Fitting a minibinder to a bacterial four helix bundle

One glutamine on the last helix of this target, a bacterial four helix bundle protein, marks the spot where an acidic patch gives way to a strip of small and oily side chains. The starting design, an 89-residue minibinder, lays its third and fourth helices over that spot.

Target sequence: MKEDMKERTFQFATRIVKLCRVLDDTPGAARTLAKQLLRSGTSIGANVEEGQGSQSKADFVSKYSIACKEARETHYWLRLLVASELMTESRLSELIDESNQLIAILTTIIKKTKEGMK

Starting binder: QSFRDEFGDKGIRLAERLFRVYEEYKASGGRETRQEFFQRLAEEMVKFFEEEDDDDDDDDDDVDQIAQFFRFIQRAADNNLTLEELLNQ

Computed backbone of the complex, before any changes:
């Protein structure tokens, strides 16, 4: 079975939710950052889902561009959690790496689709 | 199911180009970050599709394959695989 962006971004979102549950146990900065991370990290898959249901290439590109923006924001929050010592690098390294891959994949898909619009 | 059977000659050519990017990343000895490596993979894929472009491609199949090629190269990097080893999985 081929890799499915809907499934991949859904699994990423579940891992983000689990991380945010852990962070929510700590009041202050950790809980506040968890709210930001939860919103951005789960929005990636939501926009991928909407894009795959779109009726035009322009709408598809629009939804995937939003997903890409959310992936970049998610990458930022994950790095901030490590840099602020609220989480360890070893604990977040896989999520950080996956967010990097999602950015690259979404960028590639957007560019390929834009070429097909010409 | 073999890589060639699933992706054809076009897929083999793409895999070869992406693996060259991976070899350059590995040879950099840490000077190139993983983020830069993934960005170069993305650039190479776009370049490949521009060069191999035909107007009647099924875009949905291409989109699914883009993610799969990233996963293939990630596996090579994570497990120190050769191109031959990667293609024979």
């Amino acid at each position: 079975m081929k890799e499915d962006m809907k499934e991949r971004t859904f699994q990423f979102a579940t891992r983000i939710v689990k991380l945010c549950r852990v962070l929510d146990d700590t009041p202050g900065a950790a809980r506040t950052l968890a709210k930001q991370l939860l919103r951005s990290g789960t929005s990636i898959g939501a926009n991928v889902e909407e894009g795959q249901g779109s009726q035009s290439k322009a709408d598809f590109v629009s939804k995937y561009s939003i997903a890409c923006k959310e992936a970049r924001e998610t990458h930022y929050w994950l790095r901030l959690l490590v840099a602020s010592e609220l989480m360890t690098e070893s604990r977040l390294s896989e999520l950080i790496d996956e967010s990097n891959q999602l950015i690259a994949i979404l960028t590639t898909i957007i560019k390929k689709t834009k070429e097909g619009m010409k | 199911q073999s890589f060639r059977d699933e992706f054809g000659d076009k897929g083999i050519r793409l895999a070869e180009r992406l693996f060259r990017v991976y070899e350059e990343y590995k040879a950099s000895g840490g000077r190139e970050t993983r983020q830069e490596f993934f960005q170069r993979l993305a650039e190479e894929m776009v370049k490949f599709f521009e060069e191999e472009d035909d107007d009647d491609d099924d875009d949905d199949d291409d989109v699914d394959q883009i993610a799969q090629f990233f996963r293939f190269i990630q596996r090579a990097a994570d497990n120190n695989l050769t191109l031959e080893e990667l293609l024979n999985q």

The glutamine is the target's Q101, with D97 and E98 on one side and A104, I105, T108 and I109 on the other. Every structure and effect on binding here is a model's prediction, not a measurement. Each design mutates the binder's parent sequence, meaning the best so far, and is compared with it.

The first design is E50D+D61L+Q65R. E50 rests against the target's similarly charged E115, while D61 and Q65 have no stable partners. The score is essentially unchanged. D50 still faces a like charge, L61 only grazes the target's K112, and R65 finds nothing to hold.

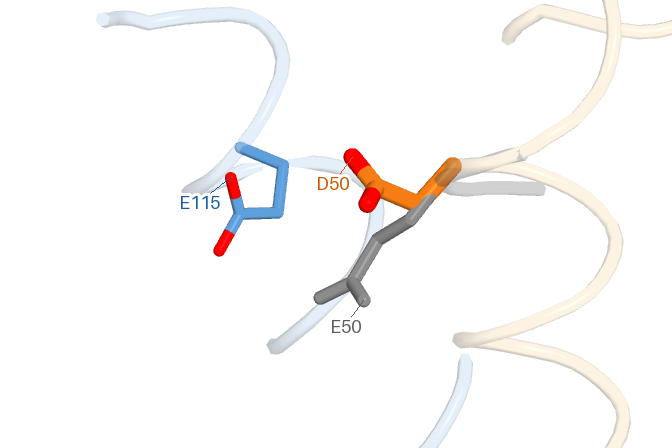
E50D beside the target's E115, with the old side chain in gray, the new one in orange and target residues in blue. Dashes in these pictures mark polar contacts in a single prediction; the text follows the consensus of the predictions, so the two can differ.

E50Y replaces the same glutamate, next to the target's E115, with an aromatic ring. This is predicted to impair binding. Y50 hardly reaches E115, so any relief from repulsion may be outweighed by lost packing.

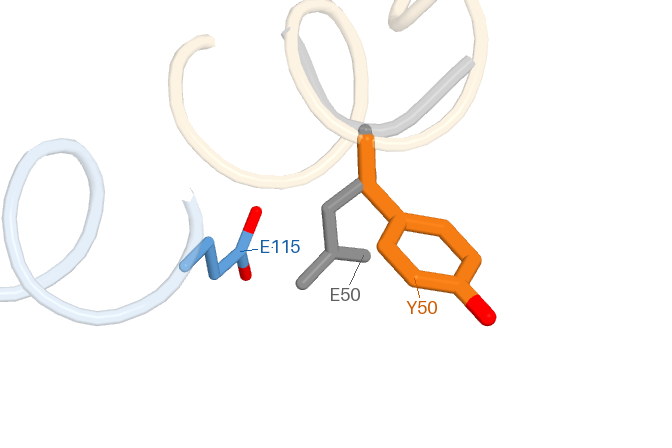
E50Y with the target's E115.

I66Y changes an isoleucine that lies against the target's T108 and I109. The predicted loss is large, and the model cannot place the binder with confidence. A tyrosine is probably too bulky for this spot between the helices.

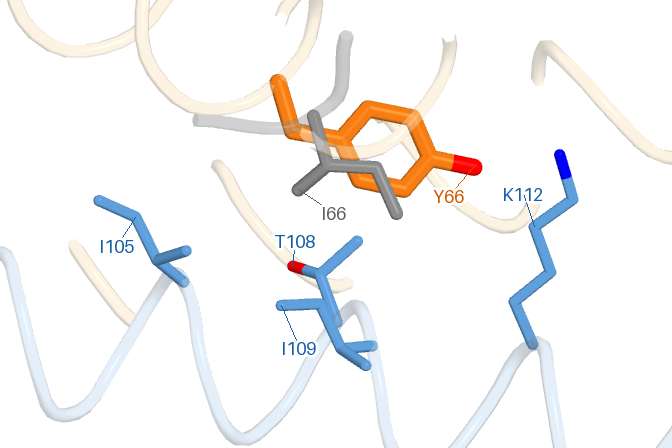
I66Y among the target's I105, T108, I109 and K112.

In F38Y+D59F, the old F38 covers the target's D97, N100 and Q101, and D59 forms salt bridges with its K57 and K112. The design is superior by the score and becomes the parent sequence. Y38 keeps the ring's packing and adds hydrogen bonds to D97 and Q101, while F59 has no steady partner. A hydroxyl suits this polar patch and is the likelier explanation, though neither mutation is tried alone.

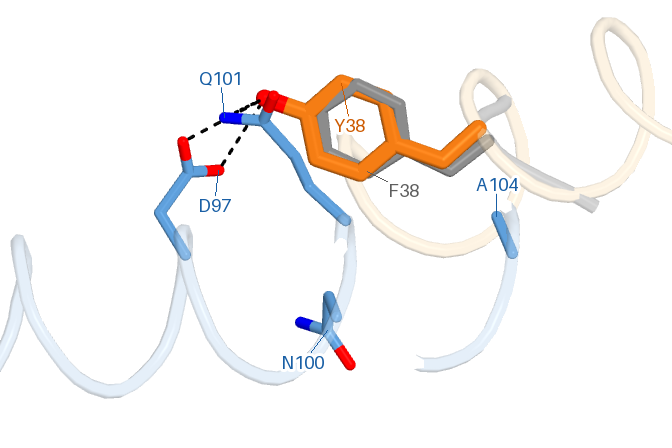
F38Y with the target's D97, N100, Q101 and A104.

R34K shortens an arginine that forms a salt bridge with the target's D97. It is predicted to be tolerated, without any gain. K34 only brushes D97, which suggests that this bridge contributes little.

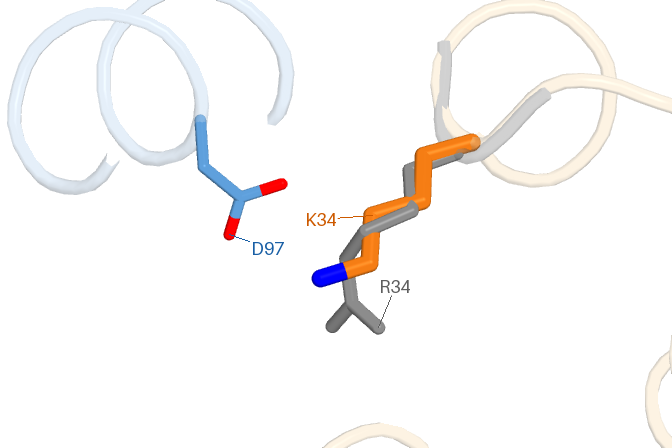
R34K next to the target's D97.

Q89W alters the binder's last residue, which has no lasting contact with the target. Predicted binding stays about level. The tryptophan finds no partner either, and the parent sequence stands.

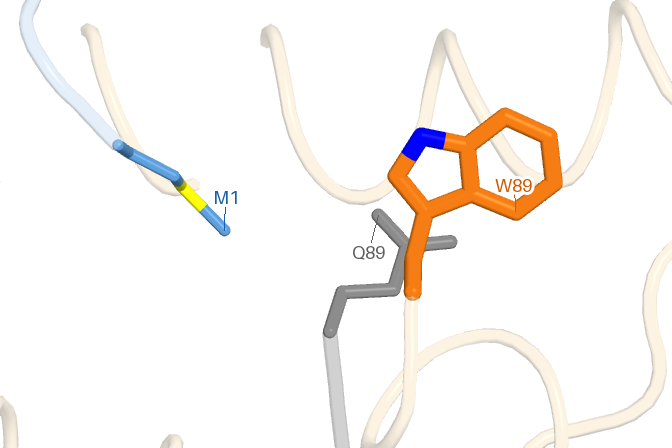
Q89W and the target's M1.

Next comes Y38N+D64N+I66Q. Y38 packs and hydrogen bonds around the target's Q101, D64 sits against its E3 and D4 and bonds to its M5 backbone, and I66 touches its T108, I109 and K112. The result is a predicted loss. N38 bonds to D97 and N100 but lacks the ring's packing, Q66 retains only I109, and N64 preserves the aspartate's contacts. Thinner packing at 38 and 66 is a plausible cause.

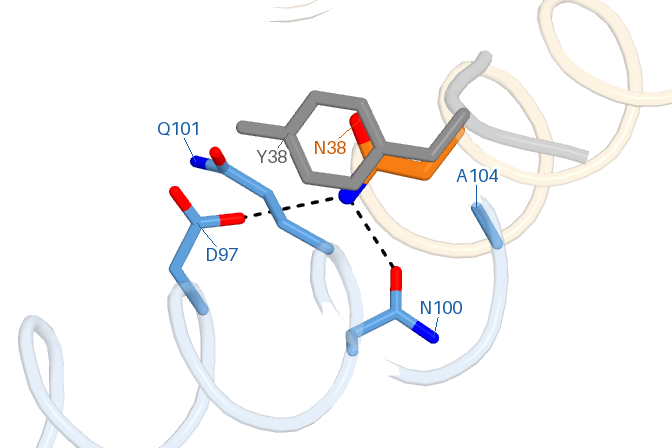
Y38N with the target's D97, N100, Q101 and A104.

V63L+D64N pairs that same change, near the target's E3, D4 and M5, with one at a valine touching its F60, Y64 and I109. This design is inferior by the score. L63 keeps F60 and I109 but loses Y64, and N64 only skims its former partners. Together the mutations may loosen the hold on the start of the target chain.

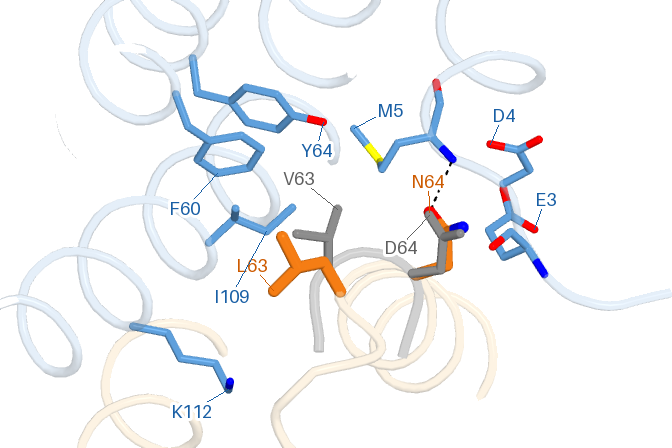
V63L+D64N with the target's E3, D4, M5, F60, Y64, I109 and K112.

Y38R+A42L replaces the tyrosine over the target's D97, N100 and Q101, along with an alanine facing its A104. The pair is predicted to be severely damaging, and no reliable binding arrangement emerges. Leucine may crowd a close approach between helices, but losing the ring could matter as much.

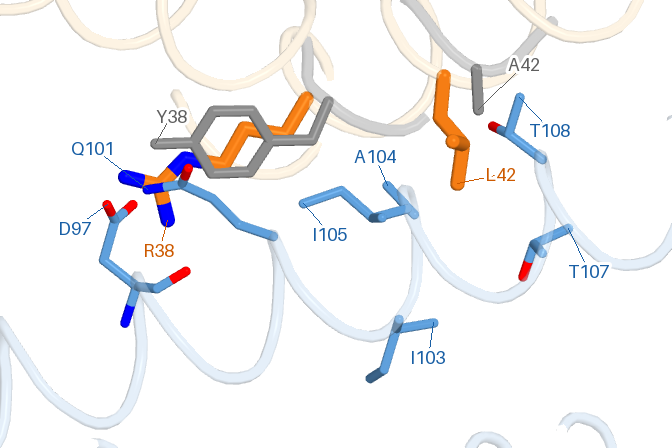
Y38R+A42L laid onto the parent's pose, with the target's D97, Q101, I103, A104, I105, T107 and T108.

A42I+I66L changes the alanine against the target's A104 and the isoleucine against its T108, I109 and K112. Predicted binding falls sharply. I42 now reaches T107 as well, L66 keeps T108 and I109, and the binder shifts, its Q35 leaving the target's N100 for H75 and R79. Extra bulk at 42 may push the helix aside, although the change at 66 could contribute.

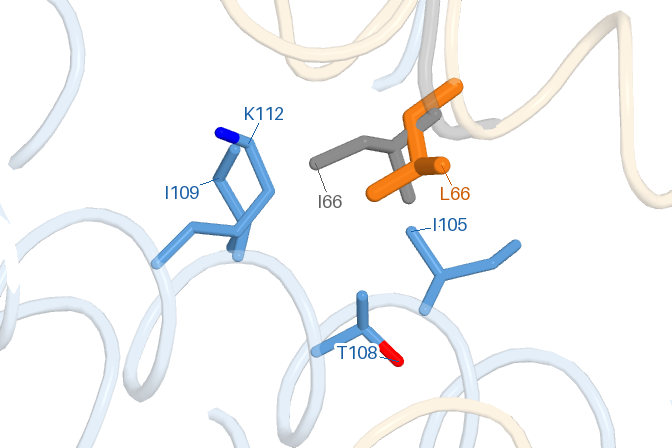
I66L with the target's I105, T108, I109 and K112.

Q74R swaps a glutamine that hydrogen bonds to the target's Q101. It is predicted to improve binding and is carried forward. R74 lies against Q101 and forms salt bridges with D97 and E98, while the binder's backbone gains hydrogen bonds to the target's R8 and Q101. Reaching the acidic pair apparently outweighs having the positive R8 nearby.

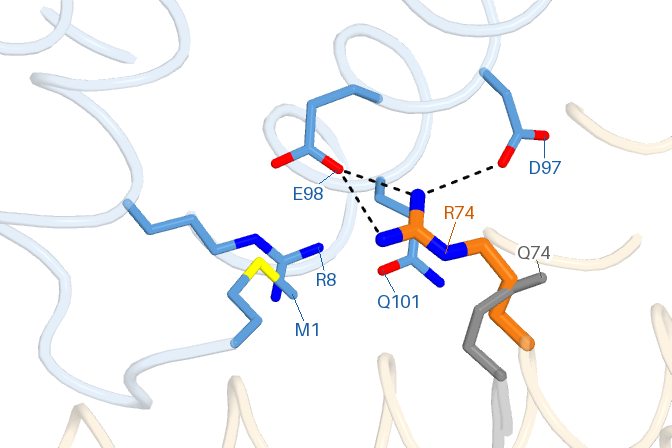
Q74R with the target's M1, R8, D97, E98 and Q101.

A67M+R74K changes that arginine, bridged to the target's D97 and E98, and an alanine that touches its M5 and I105 and bonds through the backbone to its R8. The combination is predicted to impair binding. K74 keeps the D97 bridge but loses E98, and M67 adds contact with D4 while the R8 bond disappears. Lysine's smaller charged tip or methionine's bulk could be responsible.

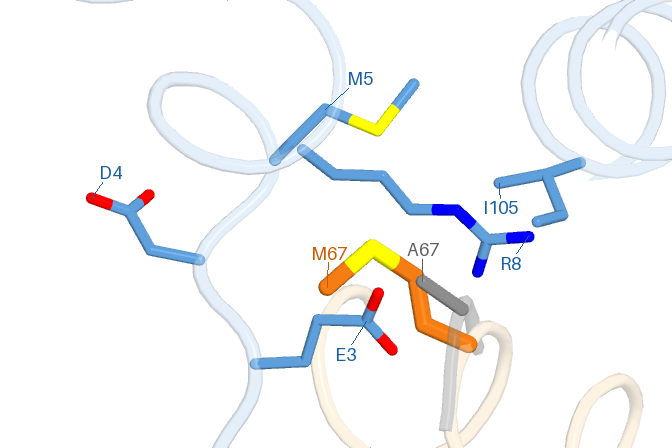
A67M with the target's E3, D4, M5, R8 and I105.

In F37W+A42S+D64N, F37 has no steady target contact, A42 faces the target's A104, and D64 bonds to its M5 backbone beside the acidic E3 and D4. This is a predicted gain, and all three mutations join the parent sequence. S42 hydrogen bonds to T108, N64 bonds to the backbone of both E3 and M5, and W37 stays out of contact. A small hydroxyl and the removal of a repulsive charge both make sense, but credit cannot be assigned, especially as D64N also appears in two inferior designs.

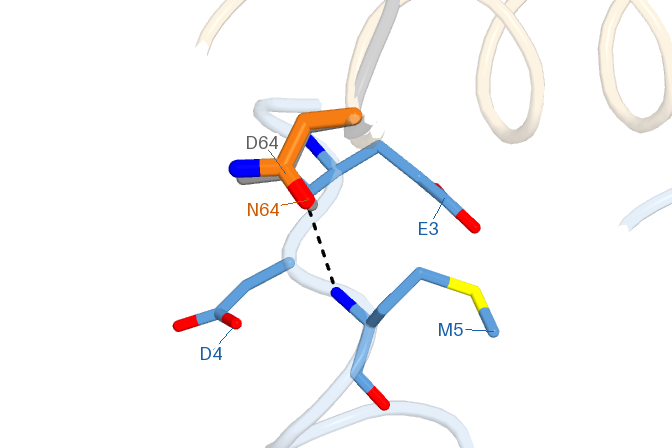
D64N with the target's E3, D4 and M5.

D57S+V63L changes a loop aspartate with no regular partner and the valine that now touches the target's M5 and I109. The score barely moves. S57 makes no stable contact, and L63 keeps I109 while exchanging M5 for F60, perhaps an even trade.

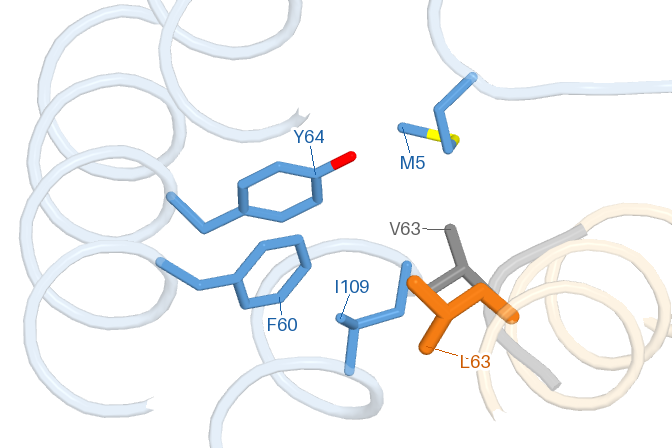
V63L with the target's M5, F60, Y64 and I109.

K47E+D62E+R74Q alters a lysine without a target partner, an aspartate paired with the target's K112, and the arginine at its D97 and E98. The design is predicted to be damaging. E47 touches nothing steadily and E62 keeps the K112 bridge, but Q74 merely rests on Q101. Since this undoes a mutation that helped alone, the missing salt bridges are the likely cause.

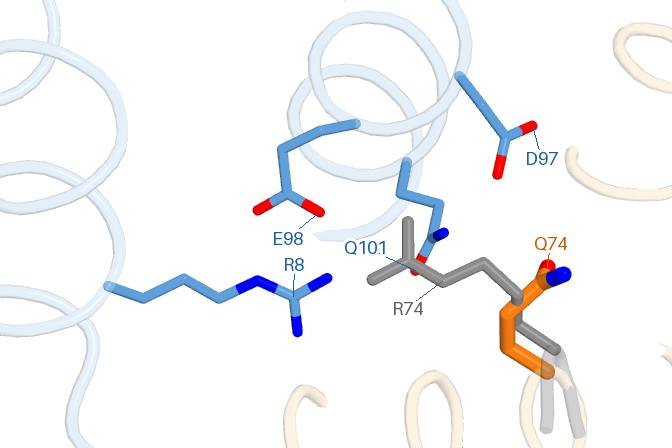
R74Q with the target's R8, D97, E98 and Q101.

V63L+A67V enlarges two residues that touch the target's M5, with V63 also meeting its I109 and A67 its E3, R8 and I105. The pair is predicted to be neutral. L63 again lies on F60 and I109, and V67 holds only M5. The contacts do not explain why these losses cost so little.

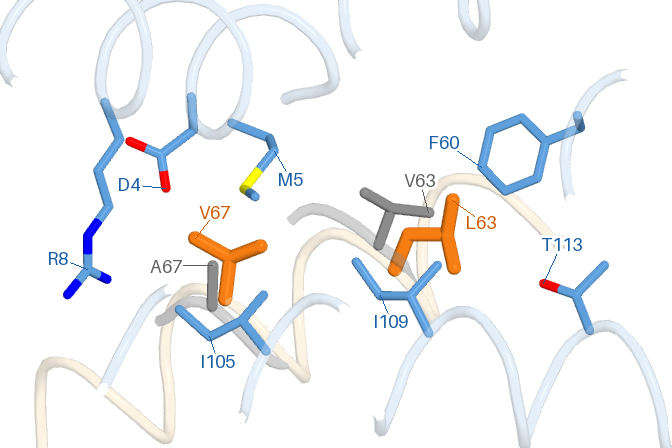
V63L+A67V with the target's D4, M5, R8, F60, I105, I109 and T113.

V46L+V63L lengthens one valine against the target's T108 and K111 and another against its M5 and I109. It is inferior by the score. L46 additionally reaches K112 and L63 moves to F60, while the binder's N64 loses its bond to the M5 backbone. V63L is tolerated in other pairings on this parent, so crowding at 46 is a reasonable suspicion.

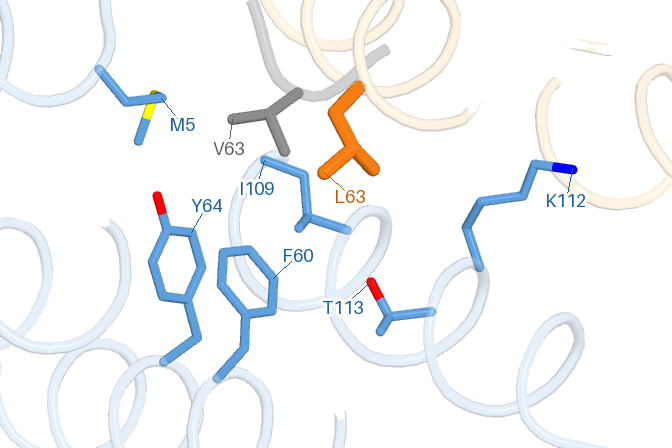
V63L with the target's M5, F60, Y64, I109, K112 and T113.

Y38W+R74T replaces the tyrosine that hydrogen bonds to the target's D97 and the arginine that bridges its D97 and E98. The outcome is a predicted loss. W38 covers the same patch without the hydrogen bond, and T74 bonds to Q101 but forms no salt bridges. Both probably leave the acidic pair less well served.

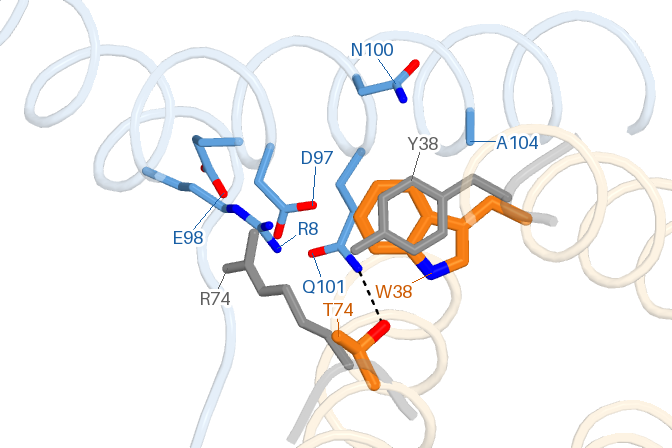
Y38W+R74T with the target's R8, D97, E98, N100, Q101 and A104.

The best design overall therefore carries F37W+F38Y+A42S+D59F+D64N+Q74R. It is far superior to the start by the score, and its predicted interface is confident.

Final binder: QSFRDEFGDKGIRLAERLFRVYEEYKASGGRETRQEWYQRLSEEMVKFFEEEDDDDDDFDDDVNQIAQFFRFIRRAADNNLTLEELLNQ

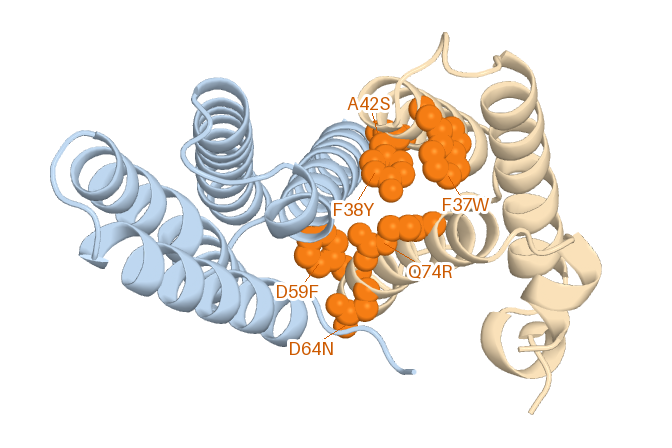
The final complex, with the target in pale blue, the binder in pale orange and side chains that differ from the start as orange spheres.

The predictions favor a binder that engages the target's D97, E98 and Q101 with an arginine at 74, the clearest individual gain, and a tyrosine at 38 that both packs and hydrogen bonds. Along the target's A104 to I109 strip, they favor a close fit: a small residue such as serine at 42, valine at 46, isoleucine at 66 and the unvaried phenylalanine at 70. Near the start of the target chain, the best design uses a neutral asparagine at 64 and alanine at 67, with some latitude at 63 and 67.

The predictions argue against aromatic residues at 50 or 66 and, less directly because the mutations come in groups, against bulk at 42 or 46 and giving up Y38 or R74. Changing the binder's last residue or its position 34 offers no expected benefit in the forms tried.